# Side-chain swaps in an antibody Fv against wheat alpha-amylase inhibitor 0.19

The target was alpha-amylase inhibitor 0.19 from Triticum aestivum.

Target sequence: SGPWMCYPGQAFQVPALPACRPLLRLQCNGSQVPEAVLRDCCQQLAHISEWCRCGALYSMLDSMYKEHGAQEGQAGTGAFPRCRREVVKLTAASITAVCRLPIVVDASGDGAYVCKDVAAYPDA

Starting Fv, numbered sequentially along each chain: VH: QITLKESGPTLVKPTQTLTLTCTFSGFSLSGKNISVSWIRQPPGKALEWLALILFSGLTVNNPSLKSRLTVTKDTSKNQVVLTMTNMDPVDTATYYCAREKSGRGFDYWGQGTLVTVSS VL: DIQMTQSPSSLSTSVGDRVTITCRASQGISNKLAWYQQKPGKAPKLLIYEASKLQSGVASRFSGSGSGTDFTFTISSLQPEDVATYFCQQGYLLPLTFGQGTKLEIK

This is the structural model for those sequences.
Amino acid sequence: SGPWMCYPGQAFQVPALPACRPLLRLQCNGSQVPEAVLRDCCQQLAHISEWCRCGALYSMLDSMYKEHGAQEGQAGTGAFPRCRREVVKLTAASITAVCRLPIVVDASGDGAYVCKDVAAYPDA
Amino acid sequence: QITLKESGPTLVKPTQTLTLTCTFSGFSLSGKNISVSWIRQPPGKALEWLALILFSGLTVNNPSLKSRLTVTKDTSKNQVVLTMTNMDPVDTATYYCAREKSGRGFDYWGQGTLVTVSS
Amino acid sequence: DIQMTQSPSSLSTSVGDRVTITCRASQGISNKLAWYQQKPGKAPKLLIYEASKLQSGVASRFSGSGSGTDFTFTISSLQPEDVATYFCQQGYLLPLTFGQGTKLEIK
């Protein structure tokens, strides 16, 4: 697992996981997630090595926040205006769990489906 | 000791809305890798998964029923609530809440509550 | 949706006999299969997860095998307390789906 193993553009397409973006937005709007949205998101994740799924989710979240740049600090604006940043990070970290796709963590087995690094995505 | 218990009405009339509460102890939904599902079993028939809720608050409903189902949580009370609209006699079943950890199947179940839908 | 088909629908055998129940998935599900025991009027009890892993507190006479689409559940030596209905369940994709069950009785 060298750094190039999970490089964006090599391990997964850029922008990362476009099918998973609507899932995050729908959750923040309080909307039920359509089966097609979940299926398409999970299919994209399934094609990514279990070593790189968390990296892909991190890259997706990072891109979504950076596309809204300085707006993130403004009231009523930003990538997810109806969601607290903590909720967004935890939801994104759990997408692998709802897709039931394993990830590689450590030998302990805890957190085998939830991406800790995504949950720890930096605050604004 | 981990327990779950379903509570709510046992008799509803067609078209009414069913609200069931799952109260649990011995674990927290805020724990990572934990989900709670609602699952029903019509008399003499197979189990049917209805919906789940994850620690993050993310929910997924069975597509066959999705417009009828809402699942919410109250973490402070260790409760998960199922709301199911427009009940019909075919919805008569025993309703369970069940916990799944780390995708390893449902290791703890409530005792179940029989909900009868009739006039 | 992934359909889970169990065989047989019912089975009557003697105490001490080896019991075999099969479960087939309508598409590959890797090892994401669980087996449950359900007695009348009770909630299901998880016996096997990830096709072959024994749940904590479950007797060692219960076992499972398989991967992909074809799975087998075995009771090595049937005991009187094993009279129940047994279900498989795939955990590979949502919605989660269950087999129709196999009713096990003692002659």

All structures and binding outcomes were predicted by a model, not measured in the lab.

## Variant 1: VL K to R at position 32

Swapping K to R at position 32 in CDR-L1 left the ranking about the same, so the starting design remained the reference. Both side chains hydrogen-bonded to target Y113. Arginine also lay against that ring and bonded to the backbone of target R100, but the nearness of two positive charges may have offset these gains.

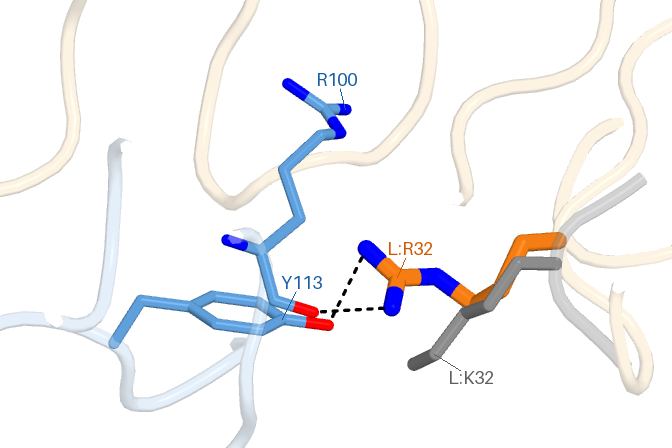
VL position 32, with the old K in gray, the new R in orange, and target R100 and Y113 in blue. In every panel, a dashed line is a polar contact in that particular model; the text counts only contacts that most of the models share.

## Variant 2: VH G to F at position 103

With G to F at position 103 in CDR-H3, the design ranked better and became the reference. Glycine had only grazed target R100 and Y113, whereas phenylalanine packed against both and against target A97. The ring plausibly covered surface that glycine left open.

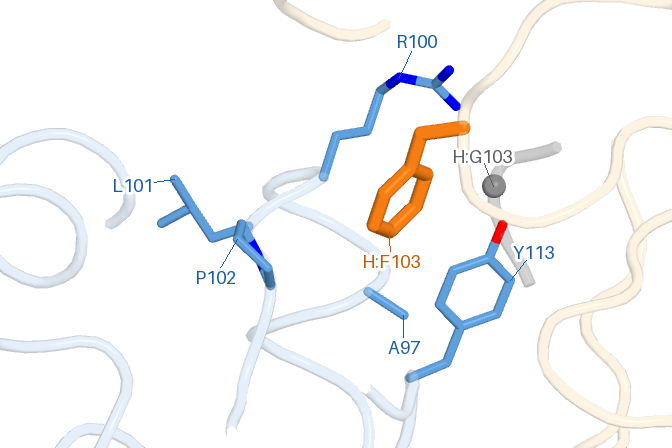
G to F at VH position 103, with target residues including A97, R100 and Y113.

## Variant 3: VH N to S at position 33

The swap of N to S at position 33 in CDR-H1 ranked worse and was dropped. Serine kept asparagine's hydrogen bond to the backbone of target G111 but lost its packing against target Y113. The bond between VH S56 and target S94 also disappeared, and either loss could have mattered.

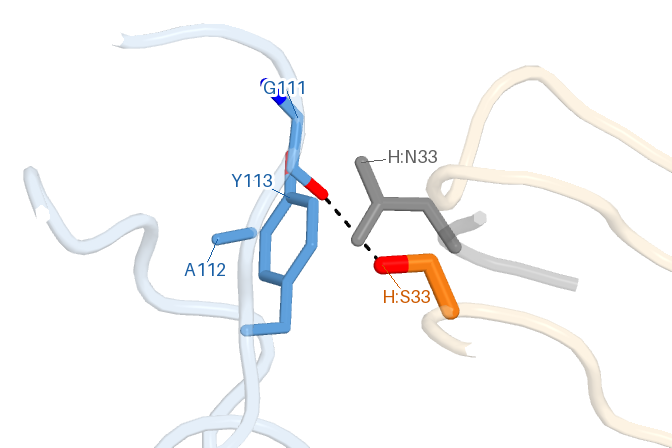
N to S at VH position 33, beside target G111, A112 and Y113.

## Variant 4: VH S to M at position 102

Changing S to M at position 102 in CDR-H3 made binding more likely, by the model, and set a new reference. Local contacts did not explain this: serine had brushed target Y113, and methionine only brushed Y113 and G111. The benefit may have been indirect, since VH F55 gained packing against target L90 and the VH G57 backbone bonded to target Q27.

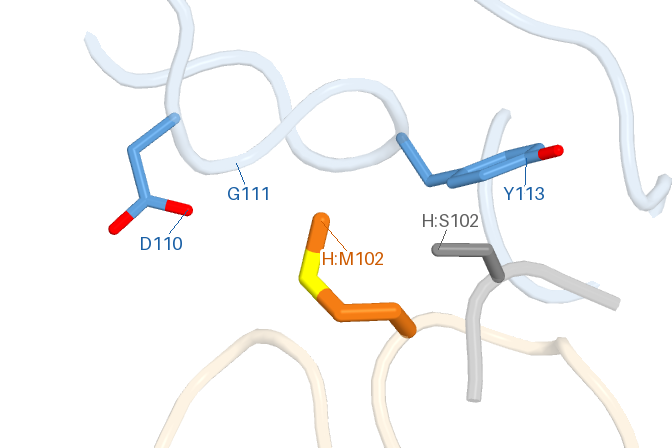
S to M at VH position 102, near target D110, G111 and Y113.

## Variant 5: VH M to K at position 102, VL K to Y at position 32

Pairing M to K at VH position 102 with K to Y at VL position 32 ranked far worse, and neither swap was kept. In the reference, the methionine had skimmed the target and VL K32 had hydrogen-bonded to target Y113. The model could not place the variant reliably, and the effects of the two swaps could not be separated.

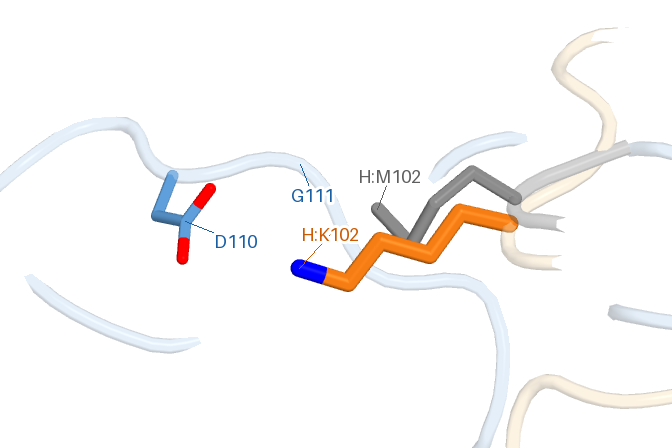
M to K at VH position 102, with target D110 and G111.

## Variant 6: VH F to A at position 103

The ranking hardly moved with F to A at position 103, so the reference kept phenylalanine. Alanine still packed against target Y113 but gave up the contacts with target A97 and R100, while VH L54 and M102 picked up A97. The ring therefore seemed dispensable here, perhaps because other residues compensated.

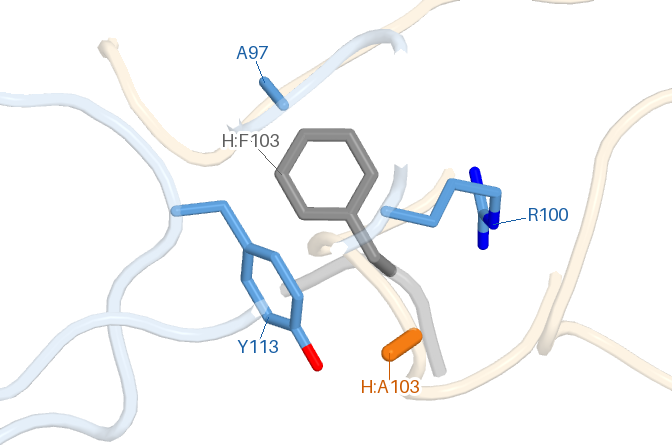
F to A at VH position 103, with target A97, R100 and Y113.

## Variant 7: VH K to L at position 32

A swap of K to L at position 32 in CDR-H1 ranked slightly better and was carried forward. Lysine had rested against target V114, while leucine lay against target K116, and VH L58 gained contact with target L23. Removing a positive charge near the target's lysine may have accounted for the small gain.

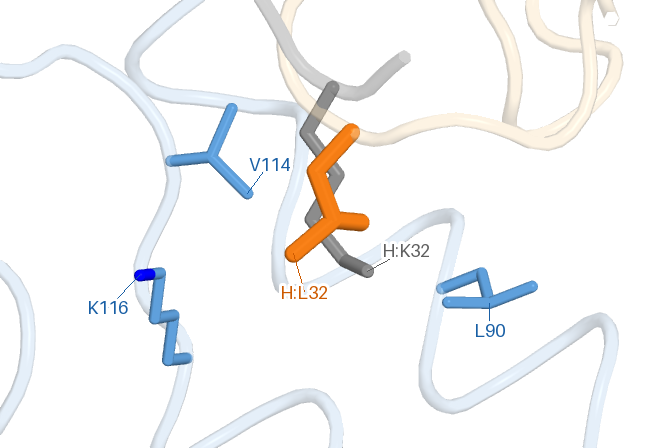
K to L at VH position 32, alongside target L90, V114 and K116.

## Variant 8: VL K to R at position 32

On this reference, K to R at VL position 32 ranked worse and was set aside. Arginine bonded to the backbone of target R100, as in variant 1, but this time lost lysine's hydrogen bond to target Y113. Contacts in CDR-H2 also rearranged, suggesting that the swap's effect depended on the surrounding design.

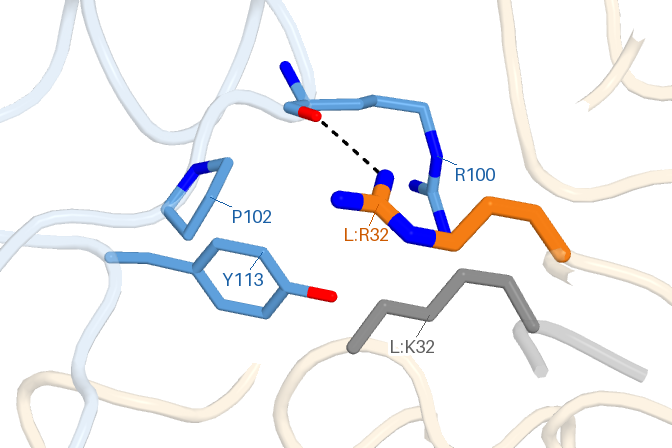
K to R at VL position 32, with target R100, P102 and Y113.

## Variant 9: VH N to S at position 33, VL K to R at position 32

Together, N to S at VH position 33 and K to R at VL position 32 ranked about level with the reference, which stayed. VH position 33 made only glancing contact before and after, and arginine again traded target Y113 for the backbone of target R100. The contacts did not show why the pair escaped the penalty seen in variant 8.

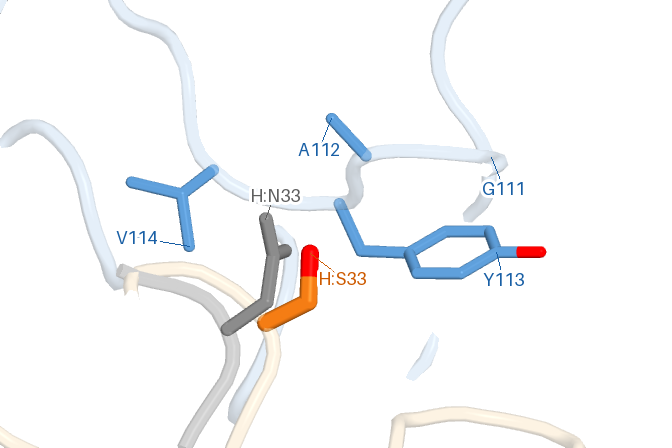
N to S at VH position 33, near target G111, A112, Y113 and V114.

## Variant 10: VH E to R at position 100

By the model, E to R at position 100 in CDR-H3 made the Fv far less likely to bind, and it was discarded. Glutamate had formed a salt bridge with target R100. The variant had no reliable predicted placement, but replacing that attraction with two like charges was a probable cause.

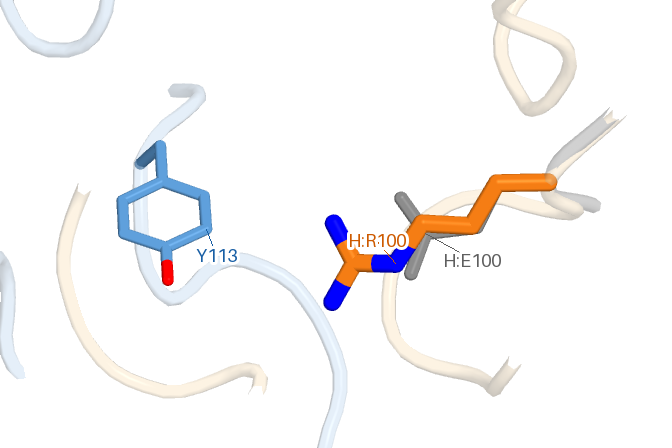
E to R at VH position 100, with target Y113 and the old binder laid onto the new pose.

## Variant 11: VH S to T at position 56

Swapping S to T at position 56 in CDR-H2 ranked far worse, so serine stayed. Threonine preserved the hydrogen bond to target S94 but lost serine's packing against target L90. Nearby VH L54 and F55 also came away from target V98 and S94, respectively. The added methyl group may not have fitted so close to the target helix.

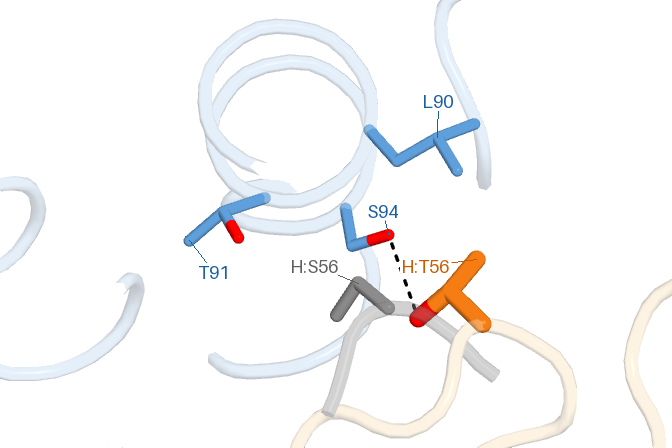
S to T at VH position 56, beside target L90, T91 and S94.

## Variant 12: VH K to S at position 101, VH M to S at position 102

Combining K to S at position 101 with M to S at position 102 ranked slightly better, and both entered the reference. Position 101 had no consistent target contact either way, and position 102, now back to its starting serine, remained at the fringe. The contacts offered no explanation, and neither swap could be credited alone.

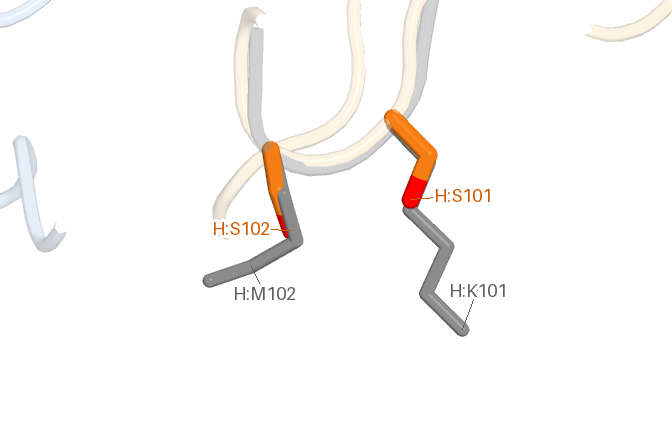
K to S at VH position 101 and M to S at VH position 102, with no target residue close enough to draw.

## Variant 13: VH N to S at position 33

Here N to S at position 33 made little difference to the ranking and was not adopted. Asparagine had lightly touched target Y113 and V114, and serine grazed only V114. Unlike in variant 3, there was no firm Y113 packing to lose, which may explain the milder result, although some contacts with target R100 lapsed elsewhere.

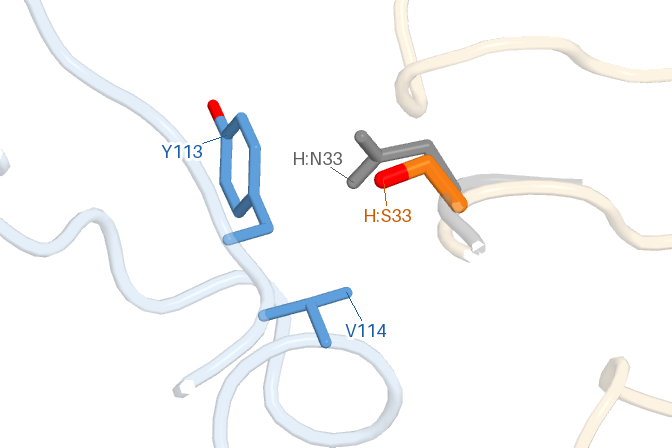
N to S at VH position 33, with target Y113 and V114.

## Variant 14: VH E to D at position 100

The design with E to D at position 100 ranked far worse, leaving the reference unchanged. Aspartate still formed a salt bridge with target R100, but the Fv sat in a different pose. Being one carbon shorter, it may have been unable to reach its partner from the original arrangement.

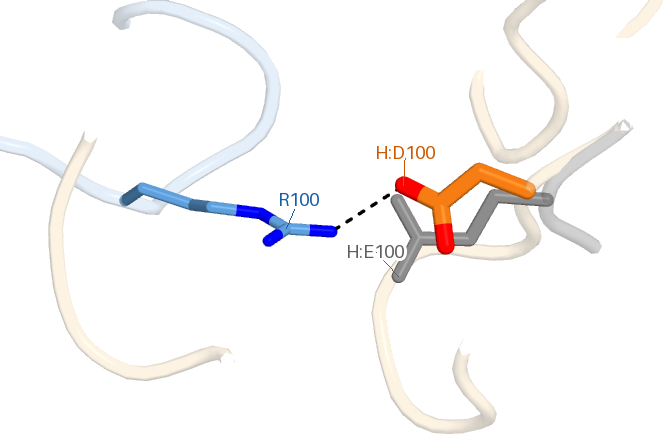
E to D at VH position 100, with target R100 and the old binder superimposed on the new pose.

## Variant 15: VH S to L at position 56

After S to L at position 56, the model rated binding far less likely, and the swap was rejected. Leucine retained the packing against target L90 but had no hydroxyl to bond with target S94. Neighboring VH F55, G57 and L58 each lost a contact, despite some new ones in the loop. As with threonine, extra bulk probably disturbed the fit of CDR-H2.

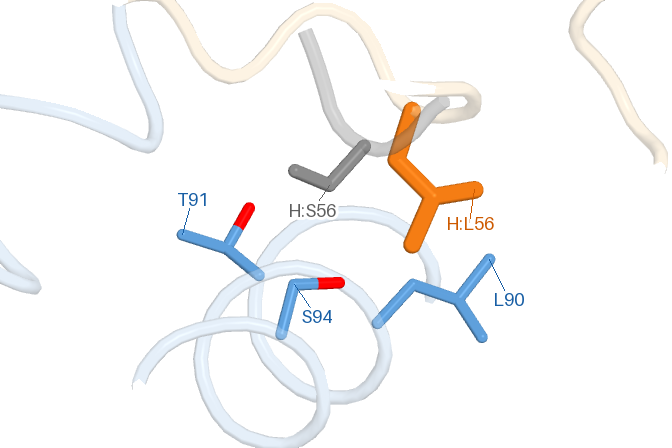
S to L at VH position 56, beside target L90, T91 and S94.

## The final design

Variant 12 was the best overall, ranking far better than the start with a confidently predicted interface. Its net swaps were all in VH: K to L at position 32, K to S at position 101 and G to F at position 103.

Final Fv: VH: QITLKESGPTLVKPTQTLTLTCTFSGFSLSGLNISVSWIRQPPGKALEWLALILFSGLTVNNPSLKSRLTVTKDTSKNQVVLTMTNMDPVDTATYYCARESSFRGFDYWGQGTLVTVSS VL: DIQMTQSPSSLSTSVGDRVTITCRASQGISNKLAWYQQKPGKAPKLLIYEASKLQSGVASRFSGSGSGTDFTFTISSLQPEDVATYFCQQGYLLPLTFGQGTKLEIK

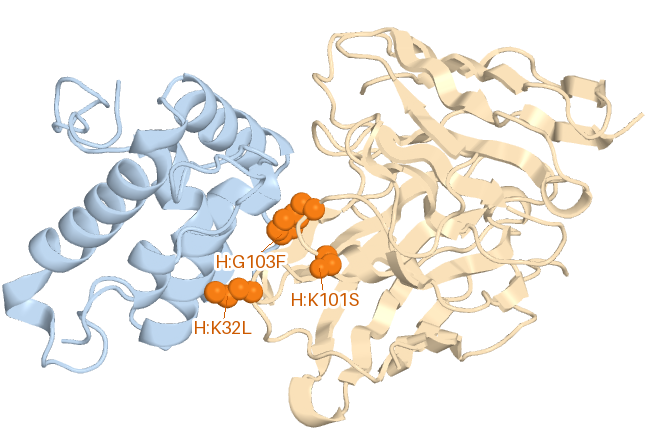
The whole final complex, with the target in pale blue, the binder in pale orange and side chains that differ from the start as orange spheres.

## What the predictions favored against this target

The predictions favored a binder that surrounded target R100, with a salt bridge from VH E100, packing from VH F103, VL L94 and VL L96, and a backbone hydrogen bond from VL G91. VH position 100 appeared to need both glutamate's charge and its reach. At VH position 103, phenylalanine outranked glycine, though alanine later did about as well, and both packed against target Y113.

CDR-H2 carried the other main patch. Hydrophobic VH L54, F55, L58 and V60, none of which was varied, covered a surface including target L23, L38, V98 and V114. Among them, VH position 56 favored serine, small and able to hydrogen-bond to target S94. At the edges, leucine was slightly preferred to lysine at VH position 32 near target K116, and nothing tried improved on VL K32 or VH N33.

By the model, the clearest things to avoid were reversing the charge or shortening the side chain at VH position 100, adding bulk at VH position 56, and combining lysine at VH position 102 with tyrosine at VL position 32.